# Substitutions in an antibody Fv against a RidA family protein

The target was a RidA family protein from Pseudomonadota.

Target sequence: MRSMEVDMIRTLETDKAPKPLSAYAQGIEIPPGHRVVHVSGQVGVTLDGQIPADPARQHELAWENALAVLAAAGMDHTHIVDAHCYITERSHLGIYRATRDRFLKGHRPAATLLIVAGLADERLVVEVDLVAAAGAAGPAT

Starting Fv, numbered sequentially along each chain: VH: EVQLQQSGAELVKPGASVKLSCTASGFTLSKYFIHWVKQRPEQGLEWIGRIFAGTGFTRYDPKFQGKATITADTSSNSAYLQVSSLTSEDTAVYYCARQYVIEEILPYWGQGTSVTVSS VL: DIQMTQTTSSLSASLGDRVTISCRASQDITKHLNWYQQKPDGTVKLLIYYTSKLQSGVPSRFSGSGSGTDYSLTISNLEQEDVATYFCQQDYDYPFTFGGGTKLEIK

Backbone model:
Amino acid sequence: MRSMEVDMIRTLETDKAPKPLSAYAQGIEIPPGHRVVHVSGQVGVTLDGQIPADPARQHELAWENALAVLAAAGMDHTHIVDAHCYITERSHLGIYRATRDRFLKGHRPAATLLIVAGLADERLVVEVDLVAAAGAAGPAT
Amino acid sequence: EVQLQQSGAELVKPGASVKLSCTASGFTLSKYFIHWVKQRPEQGLEWIGRIFAGTGFTRYDPKFQGKATITADTSSNSAYLQVSSLTSEDTAVYYCARQYVIEEILPYWGQGTSVTVSS
Amino acid sequence: DIQMTQTTSSLSASLGDRVTISCRASQDITKHLNWYQQKPDGTVKLLIYYTSKLQSGVPSRFSGSGSGTDYSLTISNLEQEDVATYFCQQDYDYPFTFGGGTKLEIK
């Protein structure tokens, strides 16, 4: 038996706002019937609490940690609707872009990047939080 | 040690269905994505789809929707693949594999289950 | 669907040789390319992921390279245990797809 059709998550585009300069969407609409997951800000630390000195390794860890939280809900990168990234150094923009692109694999969520004065520990250079969404009923069995 | 143990070989008739099992040991199935891969001689490997066992959410290659059904039973720590309306094109070895939590790569594979469809 | 092509279906080499297996994607997959080894008994193992990252427990004589649409697996100092079929696979976009495989034999 086929369940009632759930509206698709919709990418919003308009020529009344500037087009995206990189791999993000102008907006994402989550229609009714979707479960929503909020991923708390993840930072560049290992499971045992180590903070690598290398900024590239911290960026990798922050995305890995954020996606691991999504995986606990049975979600993957294609479910991300919004990503906020906070970095402490403008010179790390190349690292940010390369890391984002590796983990998003062409998926384009809504996104915000900020250069911030600092994070909770002065050794940290990146933090990522996510919002993800998927159909609440799950797939037919 | 992480292991995936698959059910034994099947000889089945066209038009029937078959349900293959993949039982996890050394890890809790409900915390991982389990994938299914078909291997025909001469056509190589085909990804069928995956399930997150904890929620039952699935994703399929469109070519297999309606043909294959992936399920999981967390109480038996097992995933299943049902293939329906069997034809000779379904004669293959079917593998289950466990994805790593954060990367969509397949480091752990079952031994494979041979399915032969013959009249 | 992203088509993965391994034009060489089989090759023979001698112990100690360096061999290179090629794989081409039908579109840019931005290094989201993995290599699997299937032994004659059907056992499948992950060797390389994300083009060049060596999976834990895999000998360092295996290496991967490439970008865009063109990728390769290199086996240096070939050993008898390397007799297998090697598959490339992209995990950039669904459905995930495999190359047709390259069977490696020892002369």
């Amino acid at each position: 038996m086929r369940s009632m059709e759930v509206d698709m998550i919709r990418t919003l585009e308009t020529d009344k706002a500037p087009k995206p300069l990189s791999a993000y969407a102008q907006g994402i609409e989550i229609p009714p019937g979707h479960r929503v997951v909020h991923v708390s800000g993840q930072v560049g630390v290992t499971l045992d609490g180590q903070i690598p000195a290398d900024p590239a390794r911290q960026h990798e860890l922050a995305w890995e940690n954020a996606l691991a939280v999504l995986a606990a809900a049975g979600m993957d990168h294609t479910h991300i609707v919004d990503a906020h990234c906070y970095i402490t150094e403008r010179s790390h923009l190349g690292i940010y872009r390369a890391t984002r692109d590796r983990f998003l694999k062409g998926h384009r969520p809504a996104a915000t990047l900020l250069i911030v004065a600092g994070l909770a520990d002065e050794r940290l250079v990146v933090e990522v939080d996510l919002v993800a969404a998927a159909g609440a009923a799950g797939p037919a069995t | 040690e992480v292991q995936l143990q698959q059910s034994g070989a099947e000889l089945v008739k066209p038009g029937a269905s078959v349900k293959l099992s993949c039982t996890a040991s050394g890890f809790t199935l409900s915390k991982y994505f389990i994938h299914w891969v078909k291997q025909r001689p001469e056509q190589g490997l085909e990804w069928i789809g995956r399930i997150f066992a904890g929620t039952g959410f699935t994703r399929y290659d469109p070519k297999f929707q309606g043909k294959a059904t992936i399920t999981a039973d967390t109480s038996s720590n097992s995933a299943y693949l049902q293939v329906s309306s069997l034809t000779s094109e379904d004669t293959a070895v079917y593998y289950c594999a466990r994805q790593y939590v954060i990367e969509e790569i397949l480091p752990y594979w079952g031994q494979g289950t041979s399915v032969t469809v013959s009249s | 669907d992203i088509q993965m092509t391994q034009t060489t279906s089989s090759l023979s080499a001698s112990l100690g040789d360096r061999v290179t297996i090629s794989c081409r994607a039908s579109q840019d997959i931005t290094k989201h390319l993995n290599w699997y080894q299937q032994k004659p008994d059907g056992t499948v193992k992950l060797l390389i992921y994300y083009t060049s990252k060596l999976q834990s427990g895999v000998p360092s004589r295996f290496s991967g390279s490439g970008s865009g649409t063109d990728y390769s697996l290199t086996i240096s100092n070939l050993e008898q245990e390397d007799v297998a079929t090697y598959f490339c696979q992209q995990d950039y976009d669904y459905p995930f797809t495999f190359g047709g495989g390259t069977k490696l034999e020892i002369k």

Binding was never measured; every structure and outcome here came from a prediction model.

## Round 1: heavy R59A

Heavy Arg59, in CDR-H2, formed a salt bridge with target Asp76 and a hydrogen bond to target Thr78. For the R59A variant, predicted binding deteriorated sharply, and the starting Fv remained the working design. The variant could not be placed reliably on the target. Alanine can make neither interaction, which suggested that the arginine helped anchor the Fv.

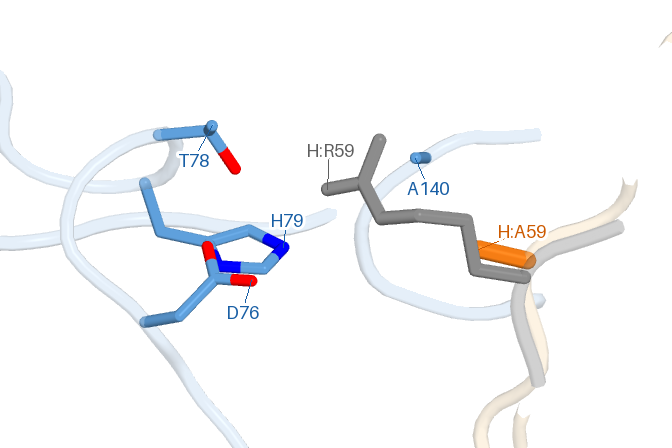
Heavy R59A, with the old side chain gray, the new one orange, and target Asp76, Thr78 and His79 blue. Throughout, dashed lines are the polar contacts of just the one model drawn; the description keeps to bonds found in a majority of the models.

## Round 2: heavy I102L

Heavy Ile102, in CDR-H3, rested against Glu64, Leu67 and Ala68 on a target helix. Compared with the working design, the I102L variant was predicted to bind far more weakly, and it was dropped. Leucine still reached target Glu64 and Ala68 but lost Leu67. Since the two side chains are equal in size, the position of the branch probably mattered.

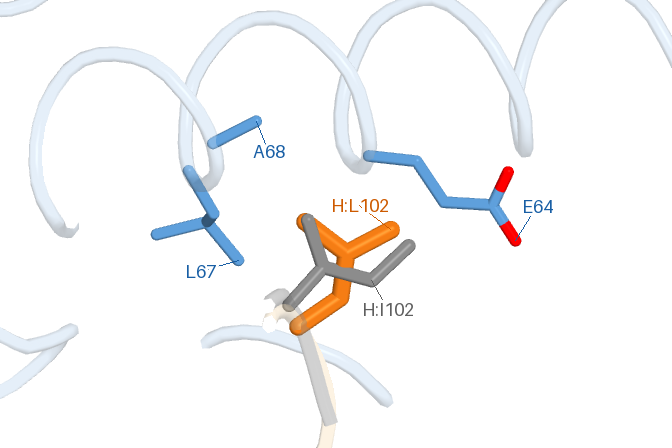
Heavy I102L beside target Glu64, Leu67 and Ala68.

## Round 3: heavy F52L/T55L with light H32D

Heavy Phe52 covered target Ala71, Ala72 and Gly74, while heavy Thr55 grazed target Ala73 and Gly74. Light His32 lay against target Arg102 and Lys105 and hydrogen-bonded to the former's backbone. Had these substitutions been adopted, the expected hold on the target would have been much weaker. No dependable binding arrangement emerged, and no single substitution could be blamed.

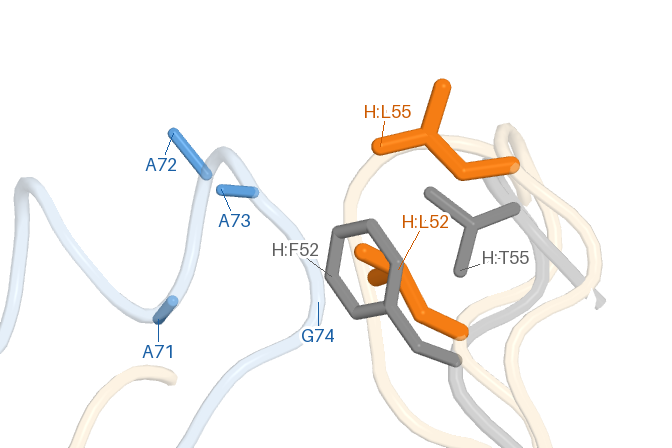
Heavy F52L/T55L near target Ala71, Ala72, Ala73 and Gly74.

## Round 4: heavy F57S

Heavy Phe57, in CDR-H2, leaned on target Arg35, Gly138 and Pro139. For the F57S variant, modelled binding persisted essentially unchanged, and the working design kept phenylalanine. Serine exchanged the ring's contacts for a hydrogen bond to the backbone of target Gly74. Either that bond compensated or the ring had contributed little.

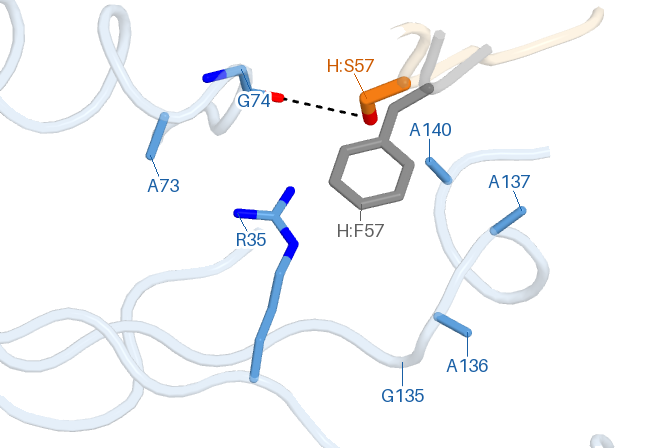
Heavy F57S with target residues including Arg35, Ala73 and Gly74.

## Round 5: heavy F57E/E104S with light H32Y

Heavy Phe57 touched target Arg35, Gly138 and Pro139, heavy Glu104 paired with target Lys105 while lying near target Asp76, and light His32 engaged target Arg102 and Lys105. Against the working design, the variant came out weaker in the prediction and was set aside.

Heavy Glu57 gained a salt bridge to target Arg35 and a hydrogen bond to target His79, and light Tyr32 preserved the histidine's contacts. However, heavy Ser104 only brushed target Lys105, and heavy Arg59 lost its bridge to target Asp76. Those losses may have outweighed the gains, although the substitutions were not separated.

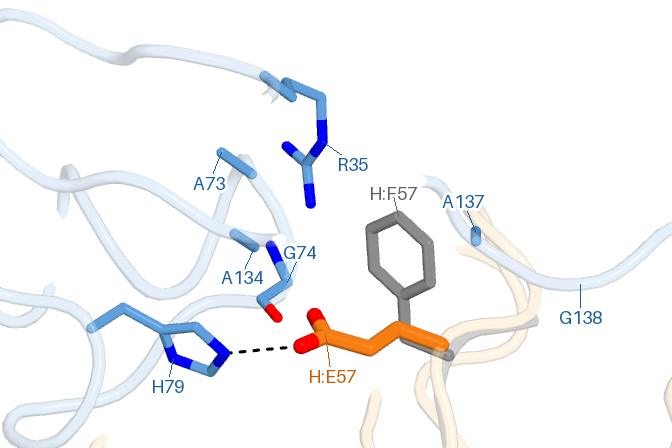
Heavy F57E with target residues including Arg35, Gly74 and His79.

## Round 6: light Y50F

Light Tyr50, in CDR-L2, lay against target Arg102. With Y50F, the target was expected to be held about equally tightly, so tyrosine stayed. Phenylalanine made the same contact, suggesting that the ring did the work and the hydroxyl added little.

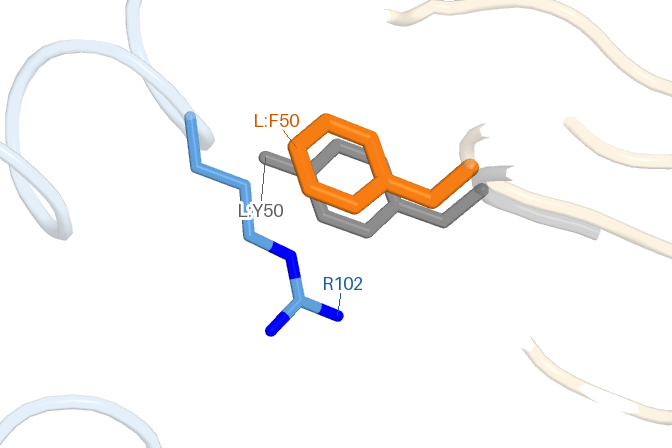
Light Y50F beside target Arg102.

## Round 7: light Y94L

Light Tyr94, in CDR-L3, hydrogen-bonded to target Asp76 and pressed against target Thr78. For the Y94L variant, computed binding deteriorated greatly, and the substitution was rejected. Leucine found no lasting contact with the target. Being shorter and lacking a hydroxyl, it probably could neither fill the ring's space nor satisfy the aspartate.

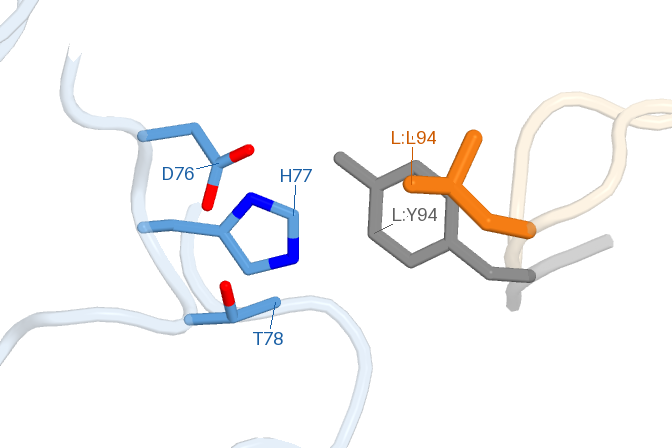
Light Y94L near target Asp76, His77 and Thr78.

## Round 8: heavy F52L/V101I with light D91N

Heavy Phe52 sat over target Ala71, Ala72 and Gly74, and heavy Val101 touched target Ala68. Light Asp91 held target Lys105 through a salt bridge and a backbone hydrogen bond. The variant and the working design were predicted to bind about the same, and nothing was carried forward.

Heavy Leu52 reached only target Ala71, heavy Ile101 had no stable partner, and light Asn91 kept just the backbone bond. Heavy Glu103 gained a contact with target Phe103, but the contacts did not readily explain why the losses were tolerated.

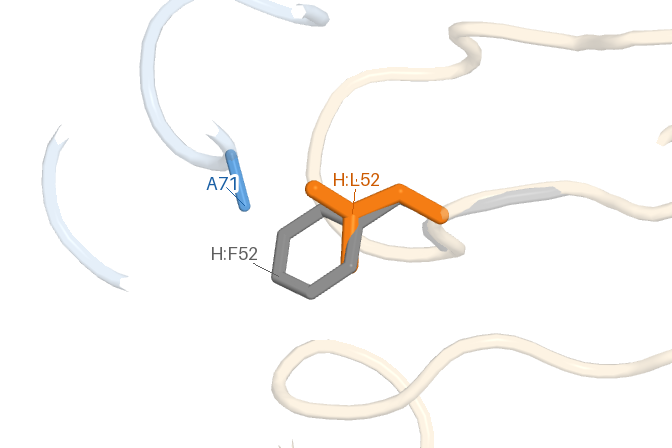
Heavy F52L beside target Ala71, with the old binder overlaid on the new pose.

## Round 9: heavy T58N

Heavy Thr58, in CDR-H2, touched Pro139 near the target's C-terminus. With T58N, the modelled grip on the target was about as tight as before, and threonine was retained. Asparagine made no persistent contact, while heavy Phe57 picked up target Ala134. The proline contact thus appeared dispensable.

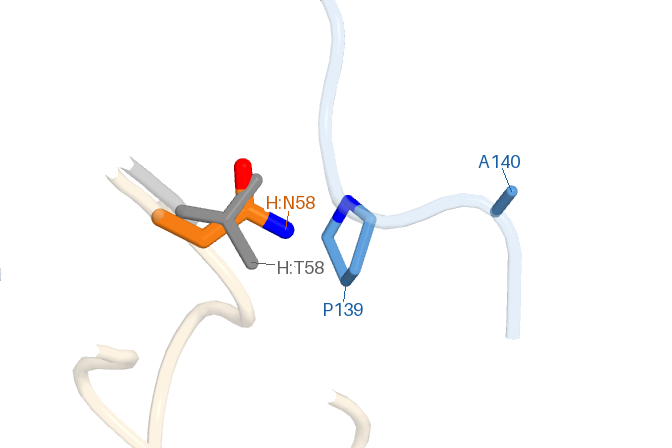
Heavy T58N near target Pro139 and Ala140.

## Round 10: heavy F52Q/R59Q/I102K

Heavy Phe52 and Ile102 lay along the target stretch from Glu64 to Gly74, and heavy Arg59 bonded to target Asp76 and Thr78. For this variant, predicted binding fell steeply, and the working design stood. The model settled on no trustworthy complex. Removing a salt bridge and putting a charge against a largely nonpolar patch were both plausible causes.

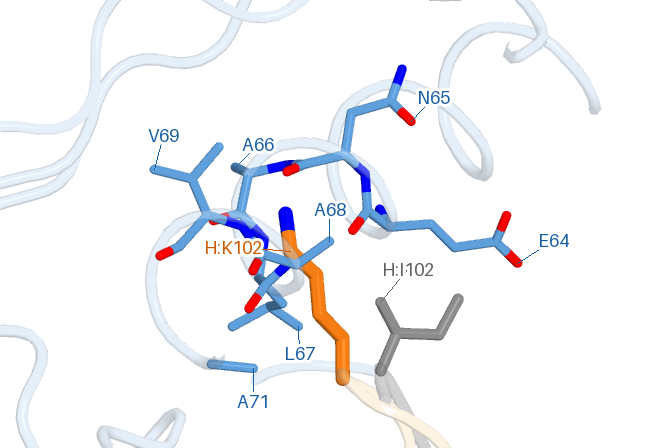
Heavy I102K, overlaid on the earlier design's pose, near target Glu64, Leu67, Ala68 and Ala71.

## Round 11: heavy R50I/F52L/I102W

Heavy Arg50 formed a salt bridge with target Asp76, heavy Phe52 covered target Ala71, Ala72 and Gly74, and heavy Ile102 met target Glu64, Leu67 and Ala68. Relative to the working design, the variant was computed to bind much more weakly and was discarded. Its position on the target was uncertain. The lost charge or the bulky tryptophan may have been responsible, since F52L had been tolerated in round 8, albeit with different partners.

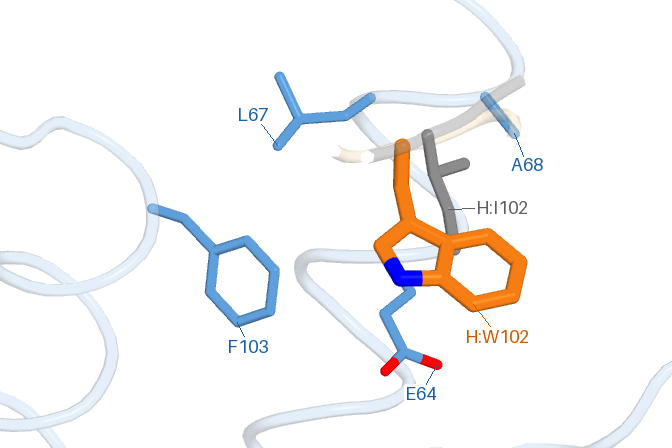
Heavy I102W with target Glu64, Leu67, Ala68 and Phe103.

## Round 12: heavy F52H

Heavy Phe52 contacted target Ala71, Ala72 and Gly74, where a helix gave way to a loop. With F52H, the target was predicted to be held more tightly, and the substitution entered the working design. Histidine stayed against target Gly74 and added a hydrogen bond to the backbone of target Ala71. Helix ends often expose carbonyl groups, so a ring able to donate a hydrogen bond probably suited this site.

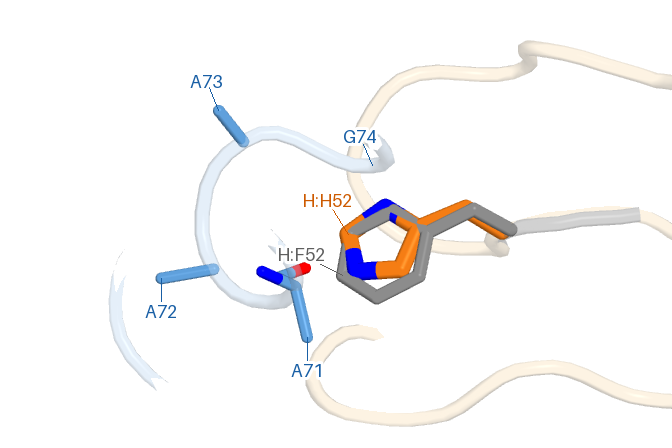
Heavy F52H beside target Ala71, Ala72, Ala73 and Gly74.

## Round 13: heavy R59S

Heavy Arg59 still bridged to target Asp76 and hydrogen-bonded to target Thr78. For the R59S variant, modelled binding deteriorated, so arginine stayed. Serine had no consistent contact. Although some new contacts appeared elsewhere, light Tyr94 lost its bond to target Asp76 and heavy Glu104 its bridge to target Lys105. The arginine therefore seemed to support a wider polar network.

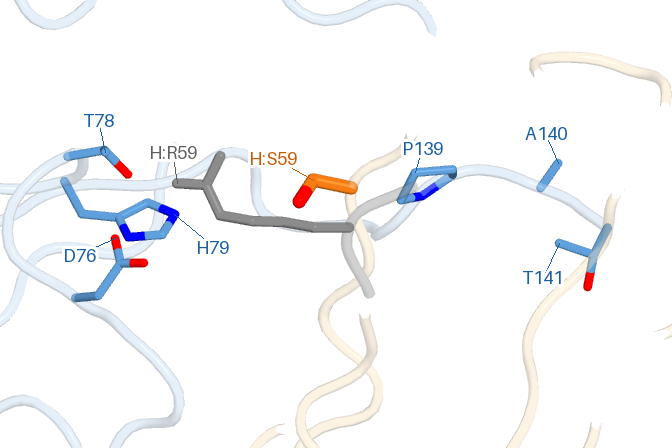
Heavy R59S with target residues including Asp76, Thr78 and His79.

## Round 14: heavy I102V

In the working design, heavy Ile102 now touched target Leu67 and Ala68. Set against that design, the I102V variant was predicted to bind tighter, and valine was carried forward alongside heavy His52. It kept both contacts and added target Phe103. Valine branches at the beta carbon, like isoleucine and unlike leucine, so it may have preserved the useful shape while settling closer to the target.

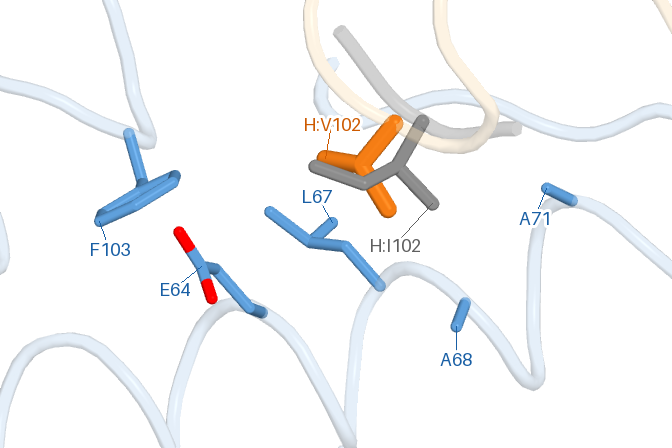
Heavy I102V among target Glu64, Leu67, Ala68, Ala71 and Phe103.

## Round 15: heavy F57A/Y100N with light Y50W

Heavy Phe57 by now only skimmed target Arg35, Gly74 and Gly138, heavy Tyr100 had no regular target contact, and light Tyr50 rested on target Arg102. With these substitutions, the expected hold on the target tightened, and all three joined the working design.

Light Trp50 remained on target Arg102, heavy Ala57 grazed target Gly74, and heavy Asn100 stayed unengaged. Elsewhere, heavy Thr55 gained contact with target Gly74 and heavy Val102 with target Glu64. A broader ring against the arginine, or closer seating once bulk was removed, might have helped, but no substitution was tested alone.

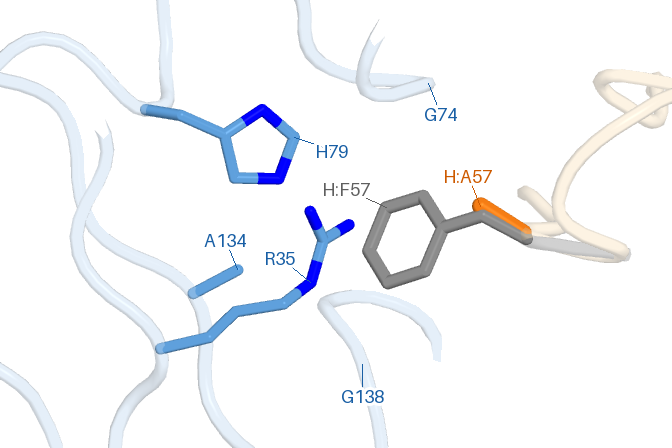
Heavy F57A with target residues including Arg35, Gly74 and Gly138.

## Round 16: light D91E/Y92W/Y94A

Light Asp91 and Tyr92 both engaged target Lys105, while light Tyr94 hydrogen-bonded to target Asp76 and lay against target His77 and Thr78. For this variant, predicted binding deteriorated severely, and it was not kept. Light Glu91 preserved the bonds to the lysine and light Trp92 extended to target Gly106, but light Ala94 lost the tyrosine's contacts. That loss was the likeliest cause given round 7, though it was not isolated here.

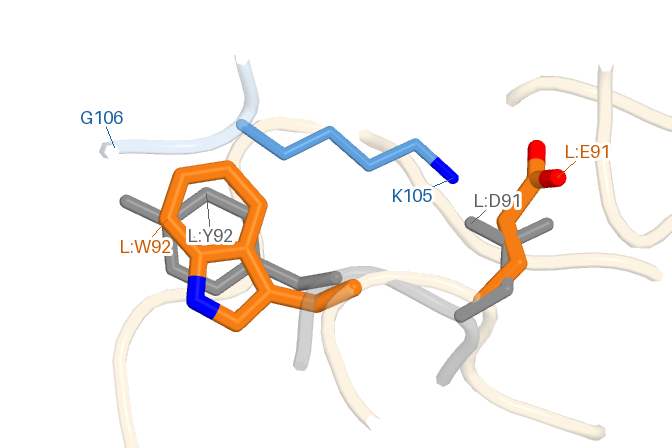
Light D91E/Y92W beside target Lys105 and Gly106.

## Round 17: light H32E

Light His32, in CDR-L1, hydrogen-bonded to the backbone of target Arg102 and nestled against that residue and target Lys105. Next to the working design, the H32E variant was computed to bind more weakly, so histidine remained.

Glutamate gained a salt bridge to target Lys105 but let go of target Arg102, and heavy Thr55 and Val102 also lost contacts. A charged glutamate cannot donate a hydrogen bond to a backbone carbonyl, and the lysine already had acidic partners, so the exchange probably cost more than it returned.

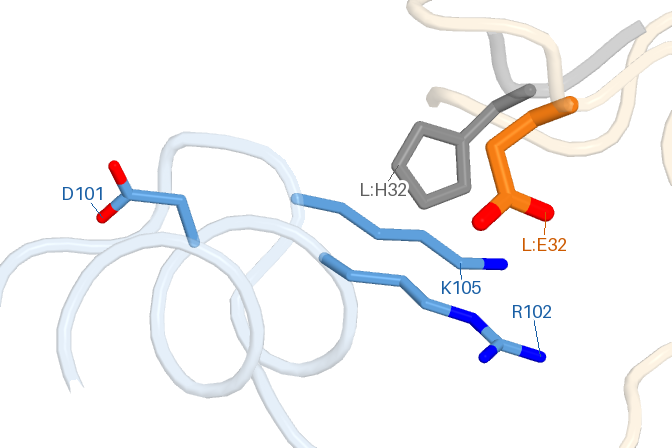
Light H32E near target Asp101, Arg102 and Lys105.

## The final design

The best design carried heavy F52H/F57A/Y100N/I102V and light Y50W. It was predicted to bind far better than the starting Fv, and its interface was modelled with confidence.

Final sequence: VH: EVQLQQSGAELVKPGASVKLSCTASGFTLSKYFIHWVKQRPEQGLEWIGRIHAGTGATRYDPKFQGKATITADTSSNSAYLQVSSLTSEDTAVYYCARQNVVEEILPYWGQGTSVTVSS VL: DIQMTQTTSSLSASLGDRVTISCRASQDITKHLNWYQQKPDGTVKLLIYWTSKLQSGVPSRFSGSGSGTDYSLTISNLEQEDVATYFCQQDYDYPFTFGGGTKLEIK

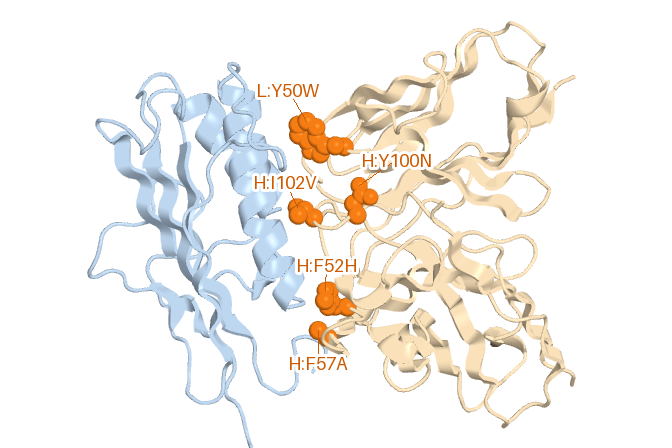
The final complex, with the target pale blue, the binder pale orange and side chains that differ from the start shown as orange spheres.

## What this target wanted from a binder

The predictions favored keeping two polar clusters intact. In the first, heavy Arg50 and Arg59 supplied positive charge to target Asp76, while light Tyr94 added a hydrogen bond and an aromatic face against target His77 and Thr78. In the second, light Asp91 and heavy Glu104 paired with target Lys105, heavy Glu103 paired with target Arg102, and rings at light 32, 50 and 92 lay against those basic residues. Light 32 appeared to need a side chain that could hydrogen-bond to the target backbone, whereas the charge at light 91 was dispensable in one combination.

Along the target helix, the model preferred a small, beta-branched hydrophobic residue at heavy 102, with valine the best tried, and a hydrogen-bonding histidine at heavy 52 by the helix end. Heavy 57 and 58 were more permissive, and heavy 57 needed no ring.

The changes to avoid, on these predictions, were shortening heavy Arg59, replacing light Tyr94 with an aliphatic residue, putting an acid at light 32, and placing leucine at heavy 102. Lysine and tryptophan at heavy 102 were also suspect, though seen only in combinations. Variants that gained a new salt bridge while giving up established contacts were predicted to bind more weakly.